# An antibody Fv against an HxlR-type helix-turn-helix protein

A tryptophan projected from a helix of the target, an HTH hxlR-type domain-containing protein, in a site otherwise rich in glutamates. An antibody Fv was modelled against this surface, and each variant was compared with the best design so far. All structures and outcomes came from computation rather than measurement, and real binding may differ.

Target sequence: MKTKQQAIIEKICPLEFAVNTISGKWKIPIIWRINEGEKRPSEMLRGIVSVDRRVLNQQLKELEGDGILSKKSFNELPPRVEYTLTPLGEKLVEVLWKLNAWGELLMEEKANN

Starting design: VH: QVQLQESGPGLVKPSETLSLTCTVSGFSGYFDSDHWVRQAPGKGLEWLGVIRDSGSTNYNTPFTSRLTISVDTSKNQFSLKLSSVTAADTAVYYCARWVSGGLLHWGQGTLVTVSS VL: EIVLTQSPDFQSVTPKEKVTITCRASQSVTTYVHWYQQKPDQSPKLLIKHADILVSGIPSRFSGSGSGTDFTLTINSLEAEDAATYYCQQHYKGTSTFGQGTKLEIK

Here is the predicted structure of the unmutated complex.
């Protein structure tokens, strides 16, 4: 299992690997909100239109498993959960800001045509 | 022609609550969050806090016990309440909108004077 | 709390000269520094976001650089209309502070 997965990772273009890791409808919106200070799933659920709790929780779990987020559980009743960016996640966000700048140029070009 | 406009009383007595509302008009598109910033006469900019469409907030540390920011998305408004004011709270208060990495849109500012 | 210290507090400059303003953070803010211009009796105006990204509509004589704790705003060839007070701002991990400001005057 791990040997086959290691072989696949070694053959894939790093750019393709990065894009696949953050692909989908929900991962960028989640990362963006956490970067802006929303740490709790309940805050994200209120802000991200049309996402439900089950889908949100699965996306958060995947981002944690990919090393982009870390999860902290507090000893409260009911338990409080917060997500934050890992050091790897912070480096990803630096790249996303450059992609966002390119996205602004693209949106301006389409508005003018 | 995005407009942010602060409104509220320009004079507040010491120990009372300063209350301001920012009304946003002419805006369409993506934004991240809404902020309050103030500037005492002759002084620099001081960040007070932020609110997001989810209702989540963050406040500048000295203000956490006195400051409340709220949002009414149905009216395109967000508000500031600062309790127990003193003369040190006399300032021009700005509302501003954060768009893709900075405070891109600012209100004109409103002077609030704290005096007996 | 992250303190931003700008340098200099005040500078009188000749038109067409290159002007450099620095901003130092008390701890790393990665690239989360933004620069604003404020003229007397006006609201601040965003110039540079995320250390080095020029805002649409801002003249190309303005540029920014830096990462971590040390940041710089540069005005390549100063124009008379650039006389103003300049502020750096950090917005790292959901809270923000401004530098104390740098006032530029024309000689």
């Amino acid at each position: 299992m791990k040997t086959k997965q290691q072989a696949i990772i070694e053959k894939i273009c790093p750019l393709e690997f990065a894009v696949n890791t953050i692909s989908g409808k929900w991962k960028i919106p989640i990362i963006w909100r956490i970067n802006e200070g929303e740490k709790r799933p309940s805050e994200m659920l209120r802000g991200i239109v049309s996402v439900d709790r089950r889908v949100l929780n699965q996306q958060l779990k995947e981002l944690e498993g990919d090393g982009i987020l870390s999860k902290k559980s507090f000893n409260e009743l009911p338990p409080r959960v917060e997500y934050t960016l890992t050091p790897l996640g912070e480096k990803l966000v630096e790249v996303l800001w450059k992609l966002n700048a390119w996205g602004e140029l693209l949106m301006e070009e389409k508005a003018n045509n | 022609q995005v407009q942010l406009q602060e409104s509220g009383p320009g004079l507040v007595k010491p120990s009372e609550t300063l209350s301001l509302t920012c009304t946003v008009s002419g805006f369409s598109g993506y934004f991240d969050s809404d902020h309050w910033v103030r500037q005492a006469p002759g002084k620099g900019l001081e960040w007070l806090g932020v609110i997001r469409d989810s209702g989540s907030t963050n406040y500048n540390t000295p203000f956490t016990s006195r400051l409340t920011i709220s949002v009414d998305t149905s009216k395109n408004q967000f508000s500031l309440k600062l309790s127990s004011v003193t003369a040190a709270d006399t300032a021009v208060y700005y509302c501003a909108r954060w768009v893709s990495g900075g405070l891109l849109h600012w209100g004109q500012g409103t002077l609030v004077t704290v005096s007996s | 709390e992250i303190v931003l210290t700008q340098s200099p507090d005040f500078q009188s400059v000749t038109p067409k000269e290159k002007v450099t303003i620095t901003c130092r953070a008390s701890q790393s803010v990665t690239t989360y520094v933004h620069w604003y211009q404020q003229k007397p009796d006006q609201s601040p105006k965003l110039l540079i976001k995320h250390a080095d990204i020029l805002v649409s509509g801002i003249p190309s004589r303005f540029s920014g650089s830096g990462s971590g704790t040390d940041f710089t705003l540069t005005i390549n060839s100063l124009e008379a209309e650039d006389a103003a007070t300049y502020y750096c701002q950090q917005h790292y991990k959901g809270t923000s502070t401004f530098g104390q400001g740098t006032k530029l005057e024309i000689k």

Binder residues carry the label VH or VL, and unlabelled residues belong to the target. Numbering is sequential along each chain and follows no antibody scheme.

## The heavy-chain loops around Glu36 and Trp97

Changing VH Arg52 to Ser together with VH Gly101 to Leu was predicted to weaken binding. In CDR-H2, the arginine had hydrogen-bonded to the backbone of Glu36 and lain against Gly37 and Glu38. Serine bonded to Glu38 instead, while the leucine in CDR-H3 settled against Trp32 and Trp97. Either the lost reach of arginine or the added bulk of leucine could have been responsible, and neither change was kept.

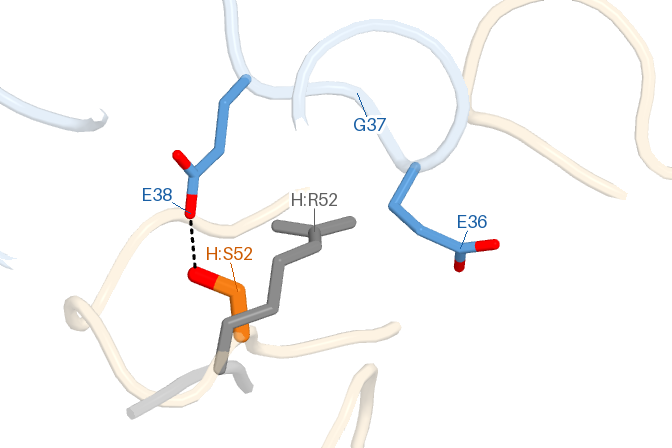
VH Arg52 to Ser, with the old side chain in gray, the new one in orange, and target Glu36, Gly37 and Glu38 in blue. In every panel, a dashed line is a polar contact in that particular model; a bond that most other predictions lack is treated as absent in the text.

Changing VH Trp98 to Gln left the Fv a stronger predicted binder. This CDR-H3 tryptophan had only grazed Glu36, whereas glutamine hydrogen-bonded to it. Bonds also appeared from VL His91 to Glu36 and from VH Ser100 to Asn100, although VL His50 lost its bond to Trp97. A flexible amide probably suited the carboxylate better than a bulky ring did. The change was carried forward.

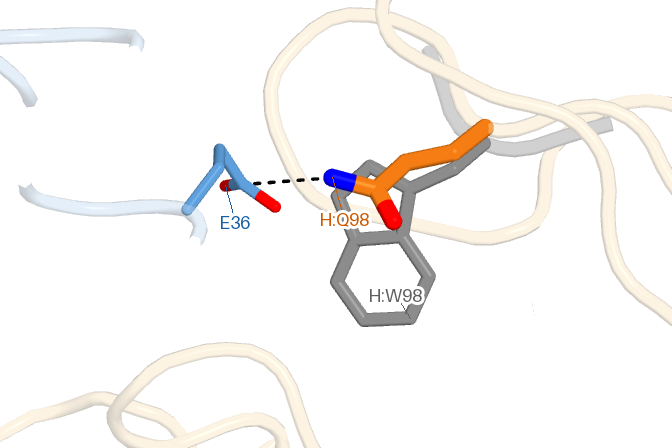
VH Trp98 to Gln beside target Glu36.

In the variant combining VH Gly101 to Trp with VL Gly94 to Thr, the modelled interaction was greatly weakened. The new tryptophan lay against Trp32, Glu36, Val93 and Trp97, where glycine had made little contact, and the threonine in CDR-L3 merely brushed Gly37. Meanwhile, the hydrogen bonds from VL His91 to Glu36 and from VL Tyr32 to Trp97 disappeared. Bulk at either position may have displaced these neighbours, and the pair was dropped.

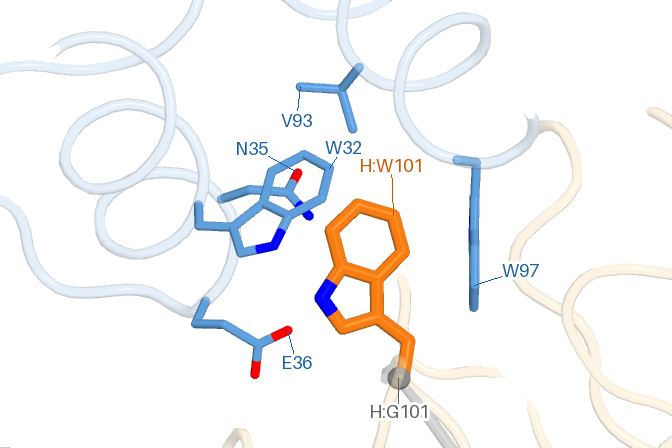
VH Gly101 to Trp among target Trp32, Asn35, Glu36, Val93 and Trp97.

## Where VL and CDR-H3 met the helices

Had VL His91 to Tyr been adopted, the target would have been held more weakly, according to the prediction. The CDR-L3 histidine had hydrogen-bonded to Glu36, but tyrosine only rested against it. The longer side chain apparently could not place its hydroxyl where the carboxylate could use it.

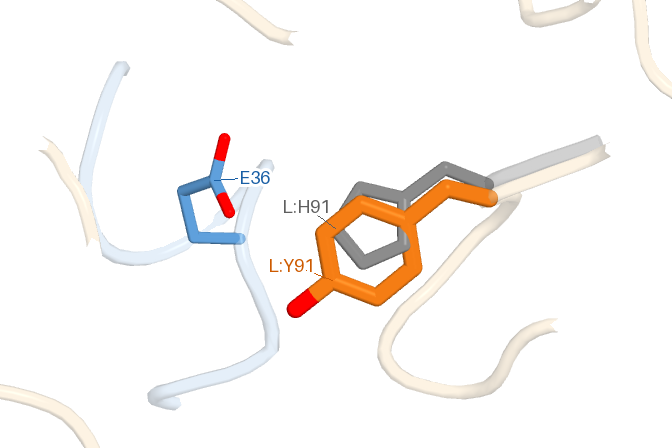
VL His91 to Tyr beside target Glu36.

With VL Lys49 changed to Phe, binding was expected to be poorer. This framework lysine had formed a salt bridge with Glu104, which the uncharged ring scarcely reached. VL His50 regained its bond to Trp97, but that seemed insufficient to replace the charge pair, so lysine stayed.

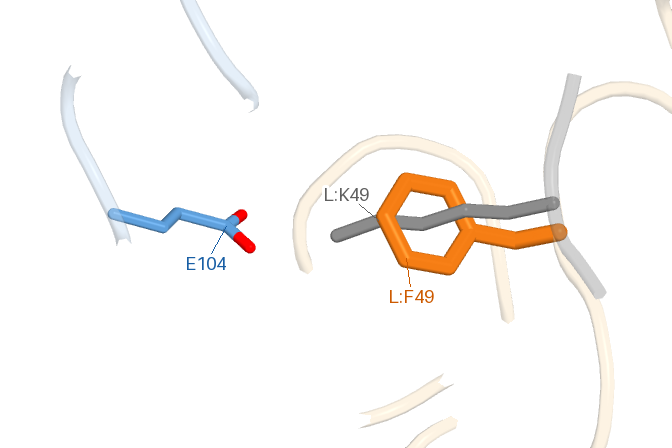
VL Lys49 to Phe beside target Glu104.

Changing VH Gly101 to Arg weakened the computed binding. Arginine lay against Trp97, which glycine had hardly touched, and VL His50 again bonded to that residue. These gains did not explain the result. Leucine and tryptophan at this position had also appeared in poorer variants, though with other changes, which suggested that the loop favored the small size or backbone freedom of glycine.

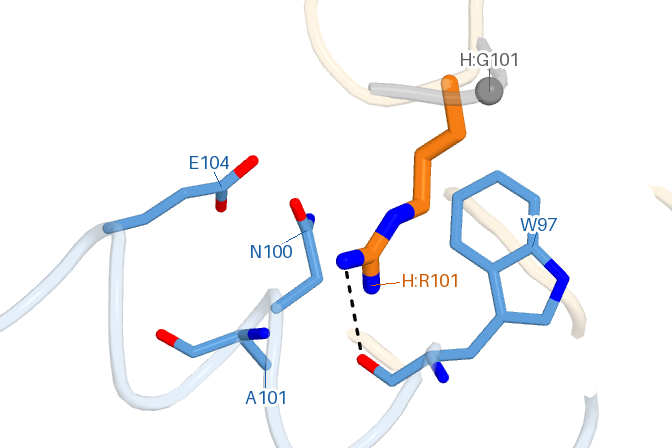
VH Gly101 to Arg near target Trp97, Asn100, Ala101 and Glu104.

## The CDR-H2 side of the interface

Changing VH Asp53 to Asn left the Fv about as good a binder in the prediction. A salt bridge with Arg33 gave way to hydrogen bonds with Arg33 and the backbone of Gly47. VH Tyr30 and VH Phe31 also gained contacts, and VH Asp32 no longer sat close to the like charge of Glu36. Gains and losses plausibly cancelled, and aspartate was retained.

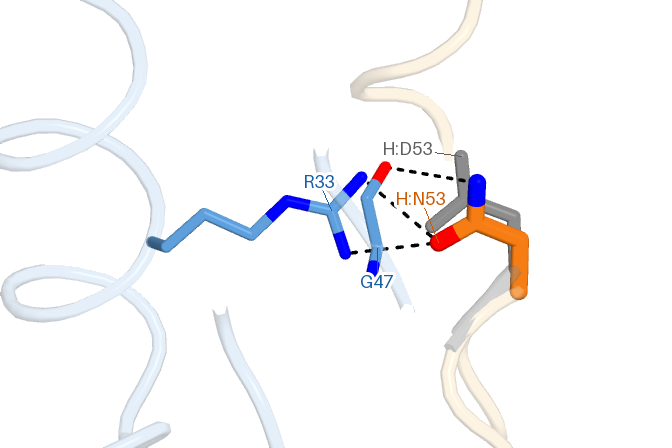
VH Asp53 to Asn with target Arg33 and Gly47.

In the VH Asn58 to Ser variant, the predicted interaction was strengthened. Asparagine had only skimmed Glu36, and serine made no lasting contact with the target, so the contacts offered no explanation. This variant became the best design so far.

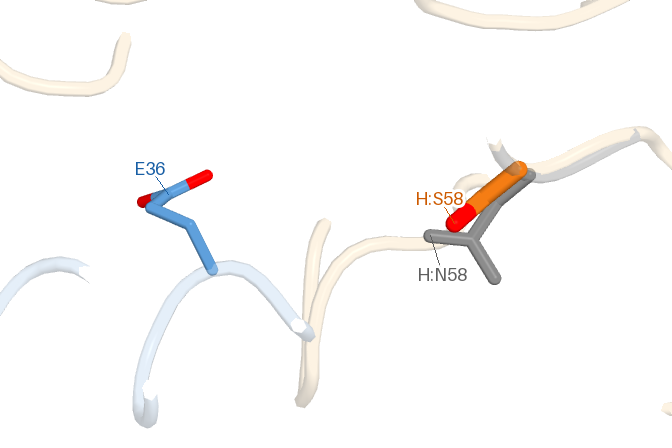
VH Asn58 to Ser near target Glu36.

## Along the helix bearing Trp97

Had VL Thr30 to Ser been adopted, a looser hold on the target would have been expected. In CDR-L1, threonine had rested against Glu90, whereas serine hydrogen-bonded to Glu94. The packing afforded by threonine's extra methyl group may have been worth more than the new bond, since polar groups must give up water to pair with each other.

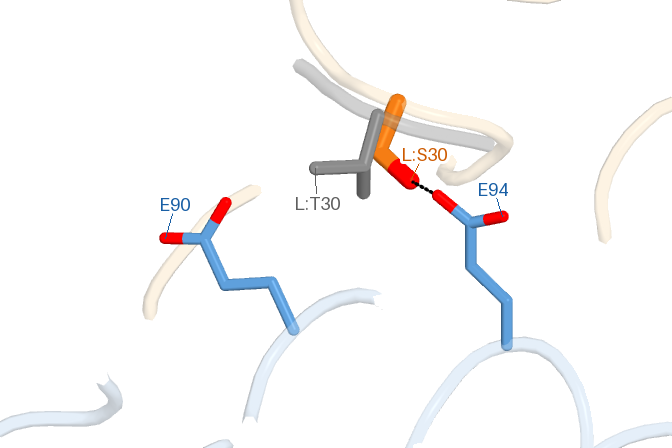
VL Thr30 to Ser with target Glu90 and Glu94.

With VH Ser100 changed to Lys, binding was predicted to be far poorer. The CDR-H3 serine had hydrogen-bonded to Asn100 and Glu104. Lysine lost those bonds and lay against Glu104 without forming a salt bridge. Its charge was complementary, but its side chain was probably too long for a place that suited a short hydroxyl. Serine was kept.

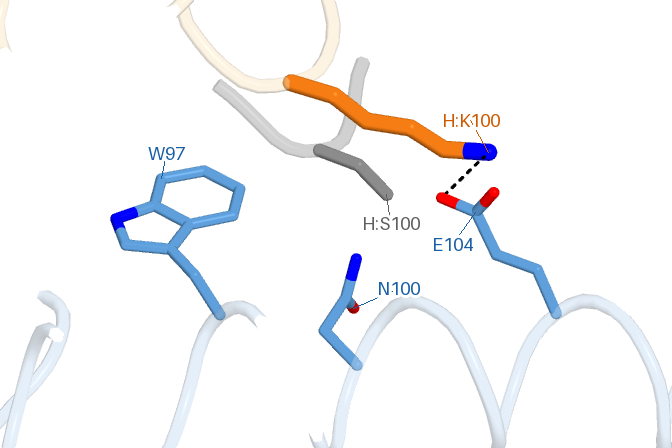
VH Ser100 to Lys near target Trp97, Asn100 and Glu104.

## The light-chain loops facing Asn35, Gly37 and Trp97

Changing VL Tyr32 to Phe left predicted binding essentially unchanged. In the best design so far, this CDR-L1 tyrosine hydrogen-bonded to Glu36. Without its hydroxyl, the ring nestled against Asn35, Val93 and Trp97. The bond therefore appeared dispensable, perhaps offset here by packing, but the change was not carried forward.

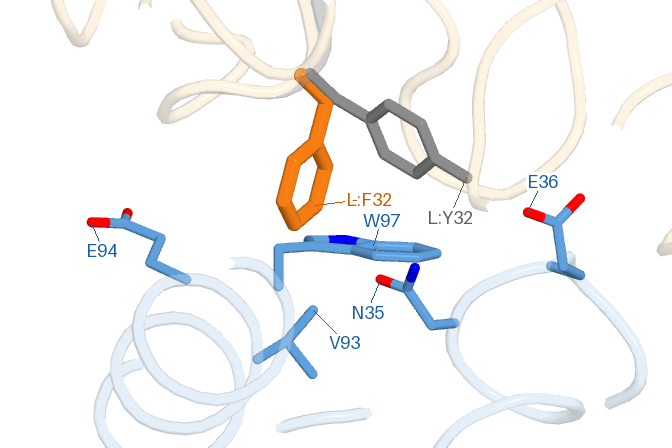
VL Tyr32 to Phe among target Asn35, Glu36, Val93, Glu94 and Trp97.

Changing VL Gly94 to Leu made the Fv a much weaker binder in the model. Glycine had lightly touched Asn35, Glu36 and Gly37. Leucine pressed against Gly37, and the bonds from VH Ser56 to Glu38 and from VL His91 to Glu36 were lost. The latter had also vanished in the paired variant with threonine here, suggesting that a side chain at this position crowded the polar network. Glycine remained.

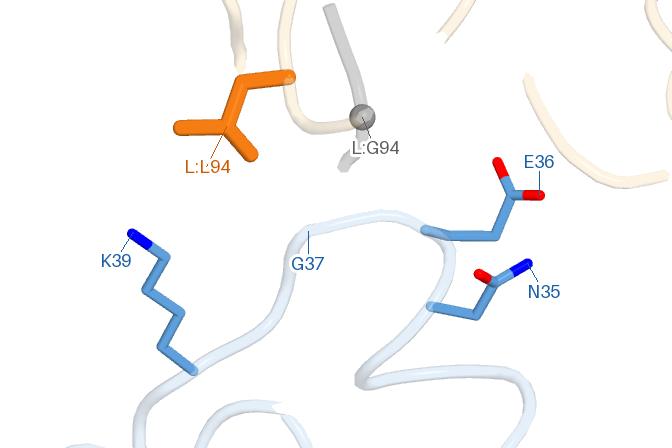
VL Gly94 to Leu near target Asn35, Glu36, Gly37 and Lys39.

In the VL His50 to Phe variant, the computed interaction was sharply weakened. Both rings lay against Trp97 from CDR-L2, and the loss of packing between VL Thr31 and Glu94 hardly explained so large an effect. Histidine had hydrogen-bonded to Trp97 in some other models, so its polarity may have mattered. It was retained.

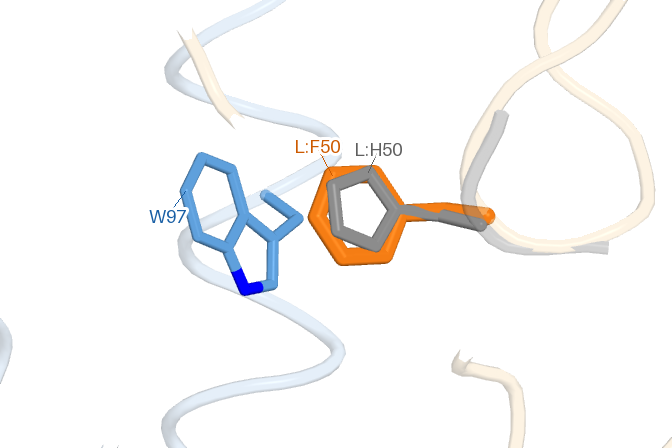
VL His50 to Phe beside target Trp97.

## The flanks at Glu38 and Glu90

Had VH Ser54 to Pro been adopted, the modelled grip on the target would have been weaker. This CDR-H2 serine had hydrogen-bonded to Glu38, and it had both rested against Arg46 and bonded to it through the binder's backbone. Proline kept none of these contacts. It lacks a hydroxyl and a backbone amide hydrogen, and its rigid ring may also have reshaped the loop.

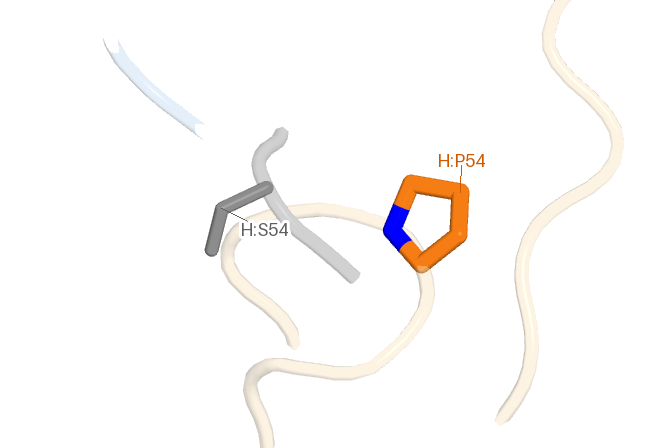
VH Ser54 to Pro, with the old binder laid onto the new pose and no target residue close enough to be drawn.

With VL Tyr32 changed to Ser and VL Lys93 to Arg, binding was expected to be better. Serine gave up the tyrosine's bond to Glu36 and made no persistent contact. The CDR-L3 lysine, paired with Glu90 in the starting design, by now only grazed the target. Arginine formed a salt bridge with Glu90 and a hydrogen bond to the backbone of Leu85. Its broad guanidinium group offered a plausible reason for the gain, but neither change was tested alone. Both were carried forward.

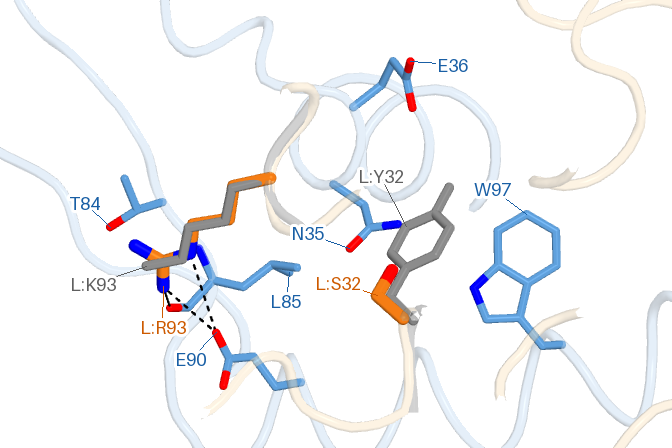
VL Lys93 to Arg and VL Tyr32 to Ser with target Asn35, Glu36, Thr84, Leu85, Glu90 and Trp97.

## The interface as a whole

The best design overall combined VH Trp98 to Gln, VH Asn58 to Ser, VL Tyr32 to Ser and VL Lys93 to Arg. It was predicted to bind far better than the starting design, and its interface was modelled with confidence.

Final design: VH: QVQLQESGPGLVKPSETLSLTCTVSGFSGYFDSDHWVRQAPGKGLEWLGVIRDSGSTSYNTPFTSRLTISVDTSKNQFSLKLSSVTAADTAVYYCARQVSGGLLHWGQGTLVTVSS VL: EIVLTQSPDFQSVTPKEKVTITCRASQSVTTSVHWYQQKPDQSPKLLIKHADILVSGIPSRFSGSGSGTDFTLTINSLEAEDAATYYCQQHYRGTSTFGQGTKLEIK

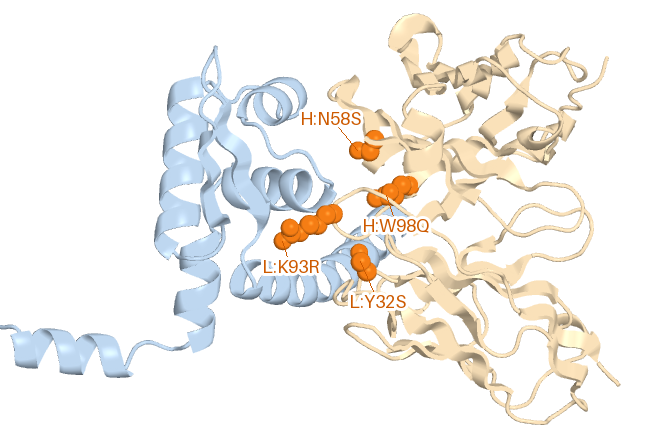
The final complex, with the target in pale blue, the binder in pale orange and the side chains that differ from the start as orange spheres.

The predictions favored hydrogen-bond donors and positive charges of suitable length facing the target's glutamates. VH Gln98 and VL His91 served Glu36, while short hydroxyls suited VH Ser54 at Glu38 and VH Ser100 at Asn100 and Glu104. VL Lys49 supplied the charge for Glu104. VH Arg52 at the Glu36 backbone and VL Arg93 at Glu90 also belonged to the favored interface, though the evidence for each came from paired changes.

Elsewhere, the models preferred the polar ring of VL His50 against Trp97, the branched VL Thr30 against Glu90, and serine over asparagine at VH position 58. They accepted aspartate or asparagine at VH position 53 and did not require tyrosine at VL position 32. They argued against large side chains in place of VH Gly101 or VL Gly94, proline at VH position 54, and lysine at VH position 100, and against trading the bonds of VL Lys49 or VL His91 for a larger aromatic ring.